# Designing an antibody Fv against a Flavobacterium DUF4878 domain-containing protein

Target, the DUF4878 domain-containing protein: MKKNYILILVFFILTLNSCSNSPQIKAESAVKDYLQENLNNPDSYCPISFSKVKTFSSGTNTSYSITHVYSLLNSDKDRVKMTVSFLLNTDFTLQEVELITINGDYGLM

Starting Fv, numbered sequentially along each chain: VH: QVQLQESGPGLVEPSGTLSLTCAVSGGSSSSDVWLTWVRQTPGTGLEWIGEINLDGRTYYNPSLKSRVTISVDKSKNQFSLKLSSVIAADTAAYYCARDKDDTGAVVYWGQGTLVTVSS VL: DIQMTQSPSSLSASVGDRVSITCRASQNIIFLLNWYQQKPGKAPKLLINAASNLQSGVPSRVSGSGSGTDFTLTISSLQSEDFATYYCQQDIVPPYTFGQGTKVEIK

Modelled complex:
């Protein structure tokens, strides 16, 4: 019991990070939420990695871009690796989704 | 004003470890700010090595991932690059560079340091 | 990895000329394309991010355009300080690859 309390305290200290409101954390969460709601088989979703979020402005608008690598089962029950770029609005709602590769095959666009 | 300065041995023997430090002065210390390592040779041009934020989250070029480590010492405002098992092809000018604010635009660059892999 | 191909590899031009440099990505990168300038012995300098956004302090004679796979850097009236090597870089997916560079030389 004391050992578990010490580990829990260490985890709690480590989670007192940069406010959890960073654009990186918000973008990653928005992408995961989108995928949970929009994948045909969300139970098969396995996140692999996220890129650094990029922030840019065009005229009056600010956007965020983040690329996510994840795997899922396709309709043939084969596990495929997806590389997908997400463009997000200032409020982290989805603006655009671009498939980059399936299993590393850049020609599928 | 953000200033970056690379330092470390300019000569490394083959199969040794290349070890560089980037000292950062000025600017924000937000976790949204990333430091990038880039190298350049006349033959291979510019090559992105990897990046790290102040929380220690890292991303590496897959071609170097088995040999590269990027780390941060927040108390010293210092970032490190280690590349193990070096070969002649690792001879390059090495740059550290940093984002401007939280934009992700890599604006601030060190002067670069030449590292030669030679016996 | 996304391959970035620049052309030309080099060009010769005079002050006052309009020059254009192209960059082609091996696949769609939307508009996540940066342009850098580098002079001998110096670090690269970011000129443009997101295909067309000029960085502060970059003169308005420098412009970027394009989306998808084909991008262009244009200098509308070349000045003496513009003689340098120019690099494009995609930053949609790691590793963030660079083009091989275009050297702009004085004629």
């Amino acid at each position: 019991m004391k050992k578990n309390y010490i580990l829990i305290l260490v985890f709690f200290i480590l989670t007192l990070n940069s406010c959890s409101n960073s654009p990186q954390i918000k973008a990653e969460s928005a992408v995961k939420d989108y995928l949970q709601e929009n994948l045909n088989n969300p139970d098969s979703y396995c996140p692999i990695s996220f890129s650094k979020v990029k922030t840019f402005s065009s005229g009056t608008n600010t956007s965020y871009s983040i690329t996510h690598v994840y795997s899922l089962l396709n309709s043939d029950k084969d596990r495929v690796k997806m590389t997908v770029s997400f463009l997000l609005n200032t409020d982290f709602t989805l603006q655009e989704v671009e498939l980059i590769t399936i299993n590393g095959d850049y020609g599928l666009m | 004003q953000v200033q970056l300065q690379e330092s470390g041995p300019g000569l490394v023997e083959p199969s040794g470890t290349l070890s560089l430090t980037c000292a950062v002065s000025g600017g924000s210390s937000s976790s949204d700010v990333w430091l990038t390592w880039v190298r350049q040779t006349p033959g291979t041009g510019l090559e992105w090595i990897g990046e790290i934020n102040l929380d220690g989250r890292t991303y590496y070029n897959p071609s170097l991932k088995s040999r590269v480590t990027i780390s941060v010492d927040k108390s010293k405002n210092q970032f490190s690059l280690k590349l193990s098992s070096v070969i002649a092809a690792d001879t390059a000018a090495y740059y550290c560079a940093r984002d401007k604010d939280d934009t992700g635009a890599v604006v601030y660059w060190g002067q670069g340091t030449l590292v030669t892999v030679s016996s | 990895d996304i391959q970035m191909t620049q052309s030309p590899s080099s060009l010769s031009a005079s002050v006052g000329d309009r020059v254009s440099i192209t960059c082609r990505a091996s696949q769609n990168i939307i508009f996540l394309l940066n342009w850098y300038q580098q002079k001998p012995g110096k670090a690269p300098k970011l000129l443009i991010n997101a295909a067309s956004n000029l960085q502060s302090g970059v003169p308005s004679r420098v412009s970027g355009s394009g989306s998808g796979t084909d991008f262009t850097l244009t200098i509308s009236s070349l000045q003496s300080e513009d003689f340098a090597t120019y690099y494009c870089q995609q930053d949609i997916v790691p590793p963030y690859t660079f083009g091989q560079g275009t050297k702009v030389e004085i004629k």

All structures and binding changes here come from a model's assessment of each variant's interface, so they are computed rather than measured.

## The VL loops and the VH surface around target K52

Would VH S31→G / VL I30→S / VL I92→L be expected to give a better binder than the starting design?

Prediction: No, an equivalent one, so the start remains the incumbent, the best design so far. VH position 31 makes no steady contact either way. VL S30 only grazes target E98, where isoleucine rested, and VL L92 loses the backbone hydrogen bond to target T67. The Fv shifts, trading hydrogen bonds to target T55 for others to E28 and K52, which may balance out.

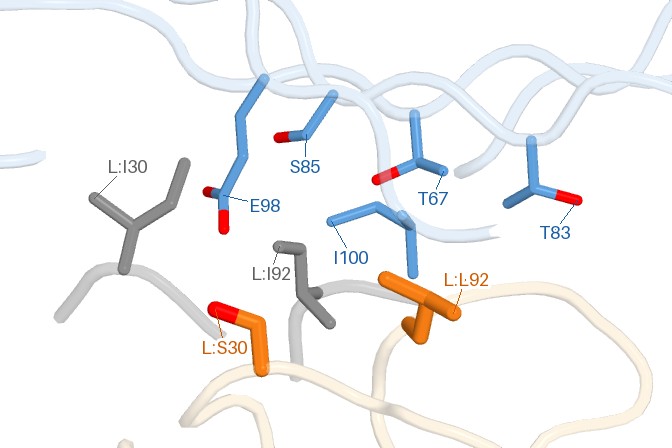
VL I92→L and VL I30→S near target T67, E98 and I100, with old side chains gray, new ones orange and target residues blue. The close-ups each come from a single predicted structure, whose polar contacts are dashed; the text follows the consensus of the predictions, so the two can differ.

Claim: VH Y59→M is predicted to bind better than the incumbent. Agree or disagree?

Prediction: Agree, it binds better and becomes the incumbent. The tyrosine lay against target F50 and hydrogen-bonded to its backbone. Methionine lies along target S51 and K52 instead, while VL Y96 gains a hydrogen bond to the target K52 backbone. Removing the rigid ring may let the surrounding loops settle more comfortably.

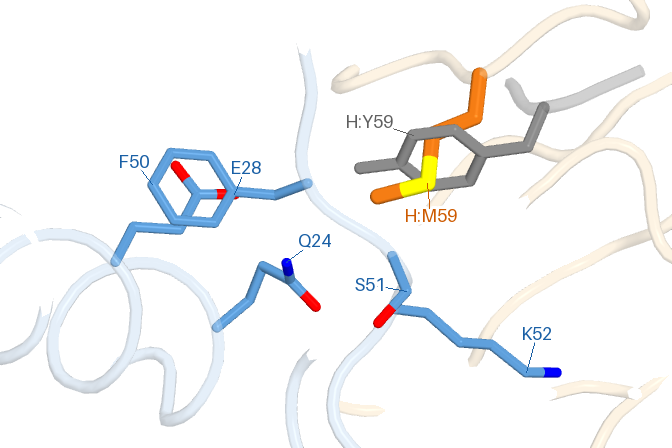
VH Y59→M beside target F50, S51 and K52.

Is VH W34→D modelled as a stronger binder than the incumbent?

Prediction: No, weaker. Tryptophan spans target Q24 and K52, whereas aspartate reaches only K52. The Fv shifts, and VH E51 loses its salt bridge to that lysine. The large ring probably supports the lysine's hydrocarbon stem in a way another acid cannot.

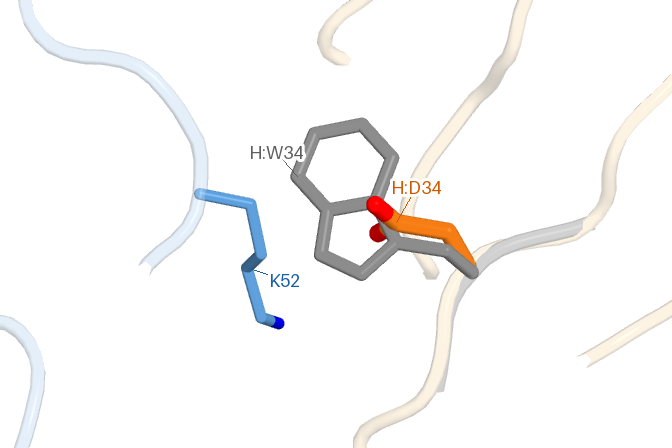
VH W34→D at target K52, with the old binder laid onto the new pose.

## The CDR3 loops and the neighbouring CDR2 loops

What is the expected effect of VL V93→I on binding?

Prediction: Essentially none, so valine stays. Isoleucine keeps the contact with target T67 and extends to V69, but the added nonpolar contact brings no evident benefit.

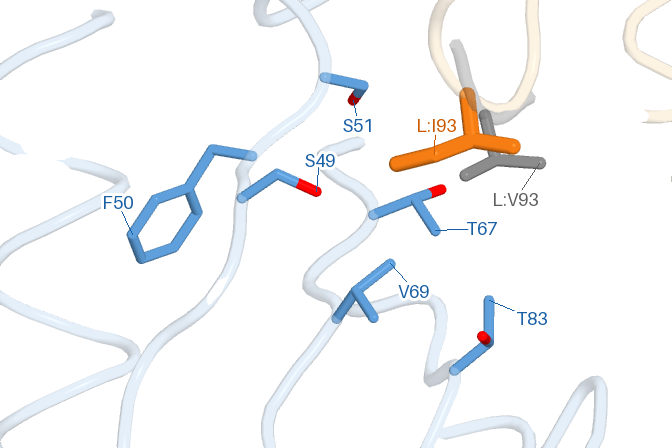
VL V93→I near target T67 and V69.

Would ordering VH A105→I be expected to give a better binder?

Prediction: Yes, a better binder, and the change is carried forward. Alanine had no steady contact, while isoleucine leans against target K54, which also gains a hydrogen bond from VL Y96. A side chain that branches close to the backbone may help shape CDR-H3 here, so the direct contact need not be the cause.

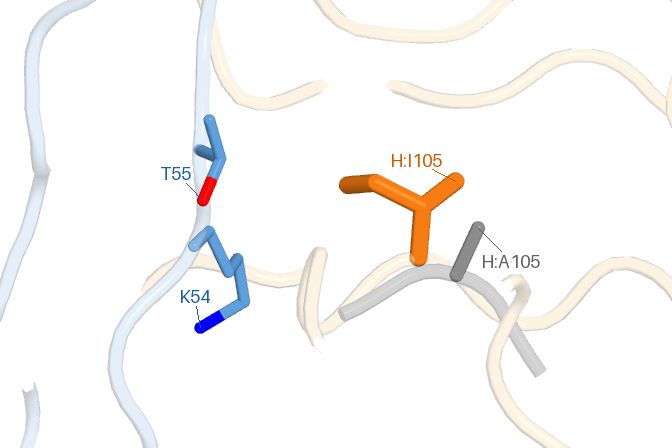
VH A105→I beside target K54 and T55.

Claim: VH L54→Y / VL Q27→V / VL N53→R improves predicted binding. Agree or disagree?

Prediction: Agree, and this candidate becomes the incumbent. VL N53 only brushed target S57, but arginine hydrogen-bonds to that residue's backbone and lies against target F56. VL V27 gives up a hydrogen bond to target T101 and skims I100 and Y106. VH position 54 has no steady contact before or after. The arginine makes the most visible addition, but no single change can take the credit.

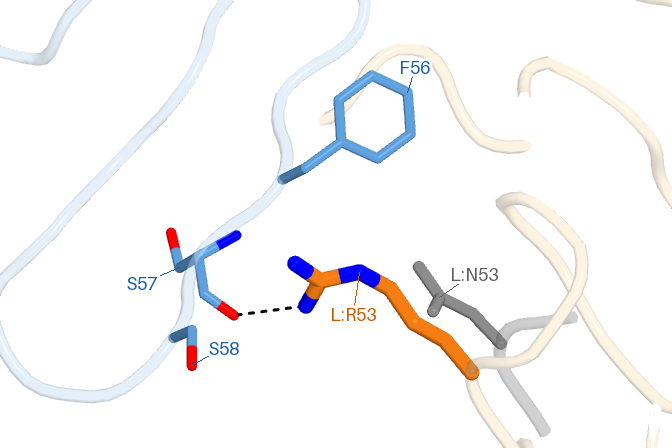
VL N53→R beside target F56, S57 and S58.

## The VH side, near target F50 and K52

Is VH M59→D predicted to bind more strongly than the incumbent?

Prediction: No, it is equivalent, and methionine stays. By now the methionine only skirts target S49, F50 and S51, and aspartate makes no lasting contact. This suggests the earlier gain owes more to losing tyrosine than to acquiring methionine.

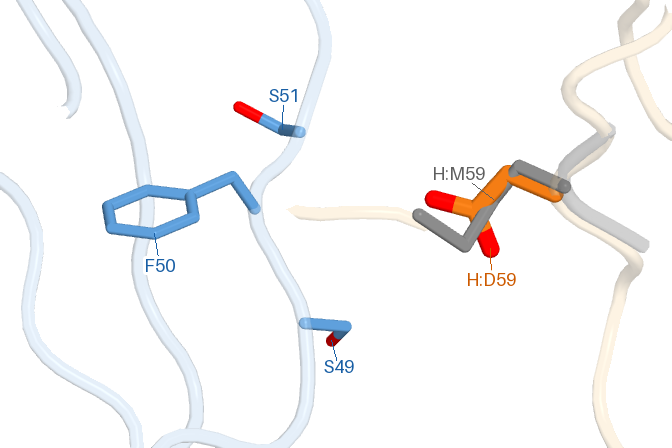
VH M59→D near target S49, F50 and S51.

How is VH R57→K / VH D99→R / VL R53→N expected to affect binding?

Prediction: It diminishes binding greatly. The candidate cannot be placed reliably on the target, so its contacts are unknown. In the incumbent, VH R57 forms a salt bridge with target E28, VH D99 forms another with target K52, and VL R53 meets target F56 and S57. Putting a positive charge beside K52 is a plausible cause, though it is not tested alone.

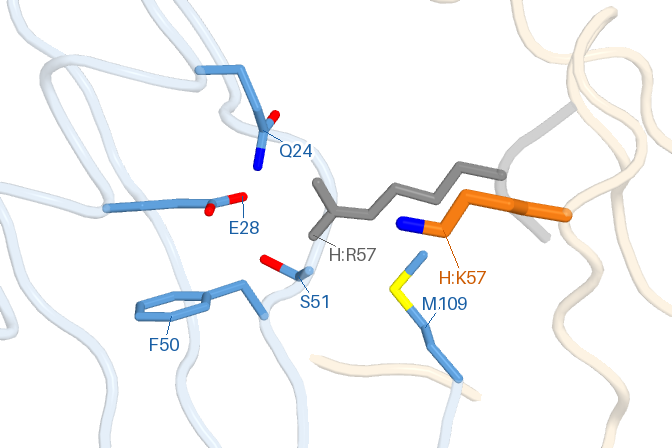
VH R57→K with target Q24, E28 and F50.

## Across the target's strands

Would VL V93→I, made on the present incumbent, be expected to give a better binder?

Prediction: No, an equivalent one, and it is not kept. Both side chains rest on target T67, and the extra carbon again appears to add little.

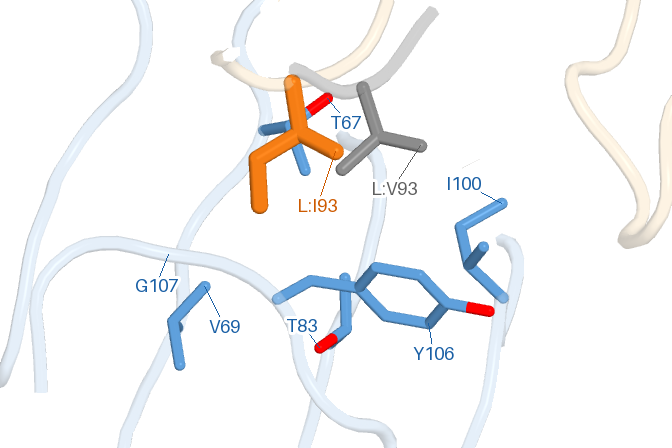
VL V93→I near target T67, V69 and I100.

Claim: VL F31→L is a better binder in the model. Agree or disagree?

Prediction: Disagree; it is about equal, and phenylalanine stays. The ring touches target F56 and L87, while leucine holds neither steadily. The contacts do not explain why losing this hydrophobic patch costs so little.

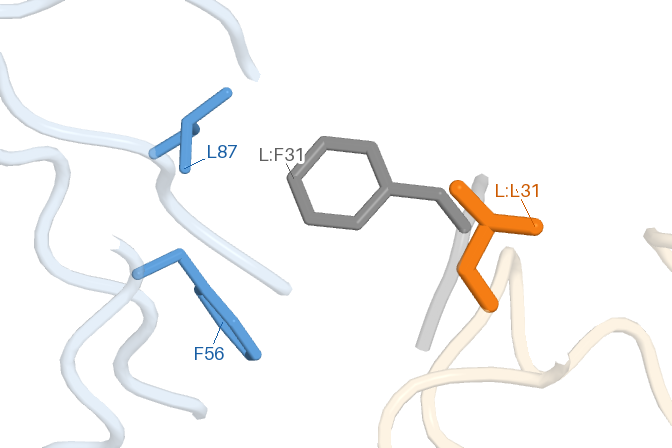
VL F31→L beside target F56 and L87.

Is VH V106→T computed to be a stronger binder than the incumbent?

Prediction: No, equivalent, so valine remains. These similarly shaped residues both sit just within reach of target K52, and the new hydroxyl finds no steady partner on the target.

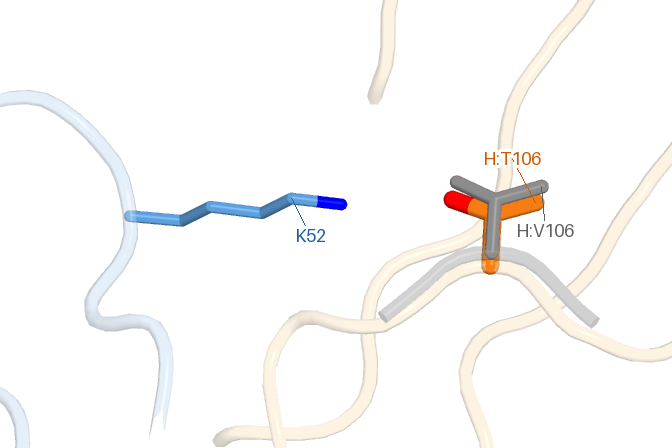
VH V106→T near target K52.

What effect on binding is expected from VH E51→D / VH G104→M / VL A50→I?

Prediction: Diminished binding. The shorter VH D51 loses the salt bridge to target K52. VH M104 touches target V53 but lacks glycine's backbone hydrogen bond to K52, and neighbouring VH T103 loses its backbone pairing with target T55. VL position 50 meets target F56 either way. A looser hold on this stretch of the target probably matters, but the changes cannot be separated.

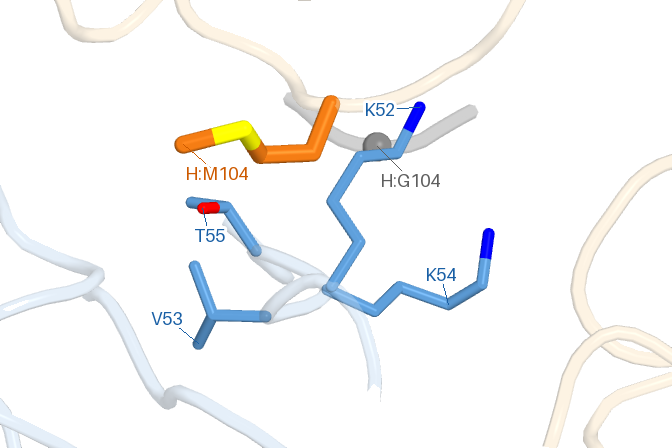
VH G104→M beside target K52, V53, K54 and T55.

## Around target K54, F56 and T67

Would ordering VL R53→Q be expected to improve on the incumbent?

Prediction: No, it gives an equivalent binder, and arginine stays. Glutamine gives up the contact with target F56 and the hydrogen bond to S57, which it merely brushes. Those contacts therefore seem dispensable, a caution against crediting them for the earlier combined gain.

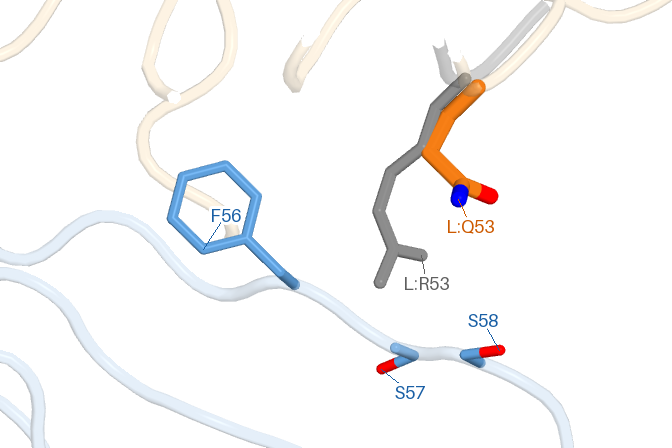
VL R53→Q near target F56 and S57.

Claim: VL I92→F is predicted to bind better than the incumbent. Agree or disagree?

Prediction: Disagree; it binds worse. Isoleucine touches target S85 and hydrogen-bonds through its backbone to T67. Phenylalanine spreads over target T67, T83 and I100 without that bond. Hydrogen bonds from VH R57 to target F50 and VL N28 to target E98 also disappear, as does the contact of VH I105 with target K54. The ring's bulk may disturb the wider fit.

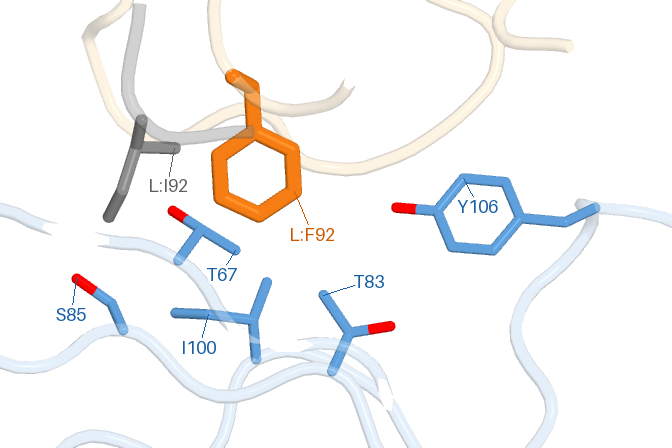
VL I92→F among target T67, T83, S85 and I100.

Is VH T103→E / VL L32→Y / VL I92→F modelled as a stronger binder?

Prediction: No, weaker. VH E103 keeps the backbone pairing with target T55, VL Y32 adds a hydrogen bond to target S65, and VL F92 retains the bond to target T67. Yet the Fv shifts, and VH R57, G104 and I105 lose their links to target F50, K52 and K54, respectively. The phenylalanine, unfavorable alone, is a likely contributor even with its backbone bond intact.

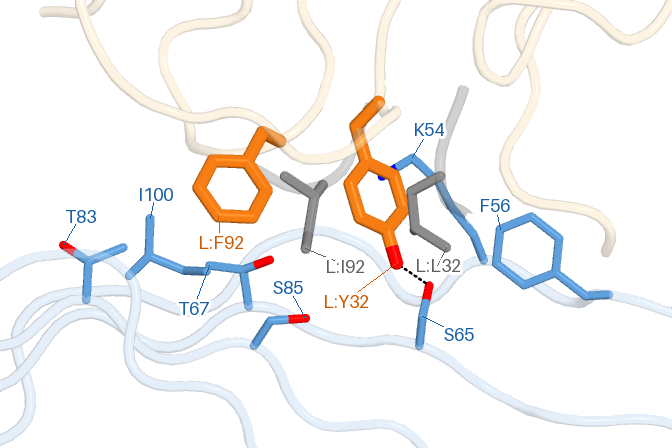
VL I92→F and VL L32→Y near target K54, F56, S65 and T67.

What is VH I105→T expected to do to binding?

Prediction: Nothing appreciable, so isoleucine remains. It touches target K54 and F56, whereas threonine has no steady contact. Both branch at the beta carbon, unlike the original alanine, which fits a role in shaping the loop.

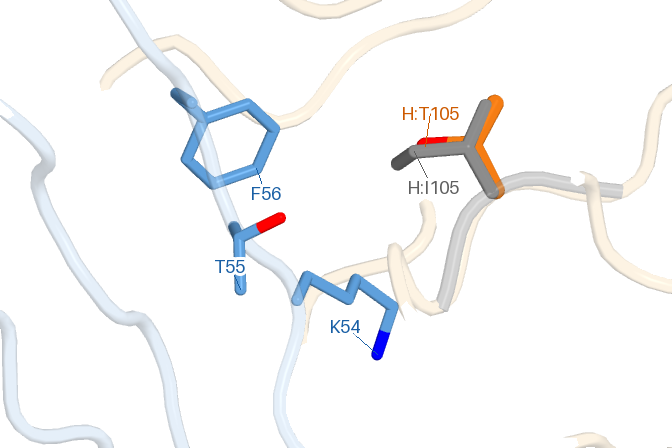
VH I105→T beside target K54, T55 and F56.

Would VH G104→P / VL L32→K / VL D91→M be expected to give a better binder?

Prediction: No, a far worse one, with no trustworthy bound arrangement to inspect. In the incumbent, VH G104 hydrogen-bonds through its backbone to target K52, VL L32 touches target K54 and F56, and VL D91 also holds K54. Proline may distort the loop, while adding a lysine and removing an acid may repel target K54. Their separate effects are unknown.

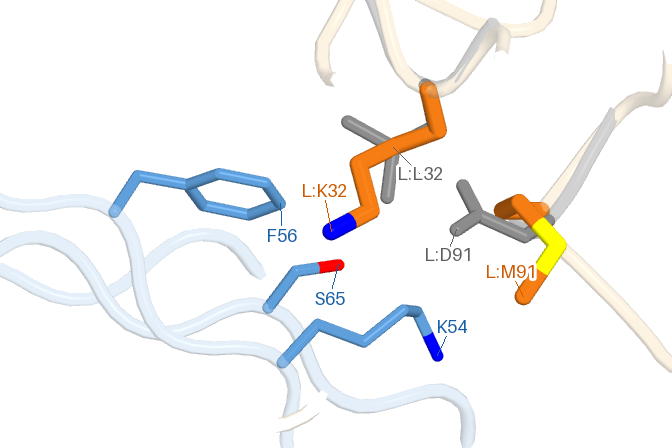
VL L32→K and VL D91→M near target K54, F56 and S65, with the candidate laid onto the earlier design's pose.

## The CDR1 loops

Claim: VH D32→S / VL N28→Y / VL L32→V improves predicted binding. Agree or disagree?

Prediction: Disagree; it binds worse. VH S32 loses the hydrogen bond to target S22. VL Y28 exchanges a hydrogen bond to target E98 for contact with Y106, and the shorter VL V32 keeps target F56 but loses K54. A new salt bridge from VL D91 to target K54 apparently cannot offset the combined losses.

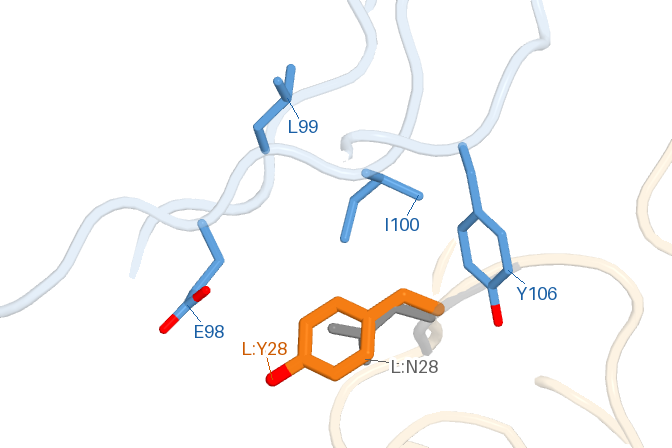
VL N28→Y near target E98 and Y106, with the old binder laid onto the new pose.

## The whole interface

The best design carries VH L54→Y / VH Y59→M / VH A105→I / VL Q27→V / VL N53→R. It is predicted to bind far better than the start, with a confidently modelled interface.

Final Fv: VH: QVQLQESGPGLVEPSGTLSLTCAVSGGSSSSDVWLTWVRQTPGTGLEWIGEINYDGRTMYNPSLKSRVTISVDKSKNQFSLKLSSVIAADTAAYYCARDKDDTGIVVYWGQGTLVTVSS VL: DIQMTQSPSSLSASVGDRVSITCRASVNIIFLLNWYQQKPGKAPKLLINAASRLQSGVPSRVSGSGSGTDFTLTISSLQSEDFATYYCQQDIVPPYTFGQGTKVEIK

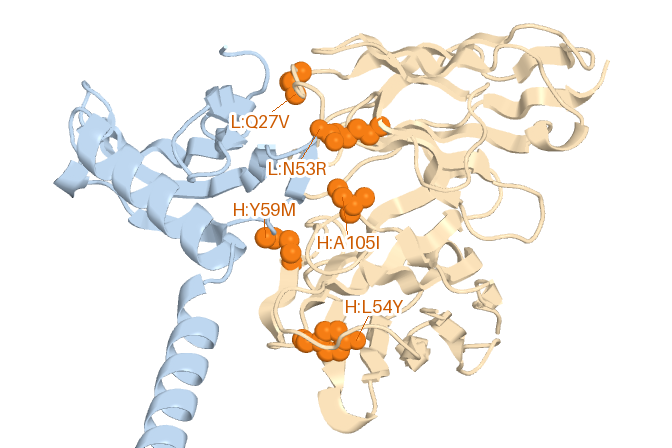
The final complex, with the target pale blue, the binder pale orange and side chains that differ from the start as orange spheres.

The predictions favor a binder that surrounds target K52 and K54 with acids and nonpolar support. K52 sits against the large ring of VH W34 and pairs with acidic VH E51 and D99. K54 meets aliphatic VL L32, acidic VL D91 and hydrogen-bonding VL Y96. Backbone bonds from VH T103 and a flexible G104 secure the same stretch, while basic VH R57 and polar VL N28 engage target E28 and E98. Of these positions, only VH W34 is tested alone.

The predictions also favor a beta-branched residue at VH 105, a non-aromatic one at VH 59 and an aliphatic one at VL 92. VL 31, 53 and 93 and VH 106 tolerate the single changes tried. The changes to avoid are aspartate at VH 34, phenylalanine at VL 92, and combinations that put positive charge beside the target lysines or replace VH G104.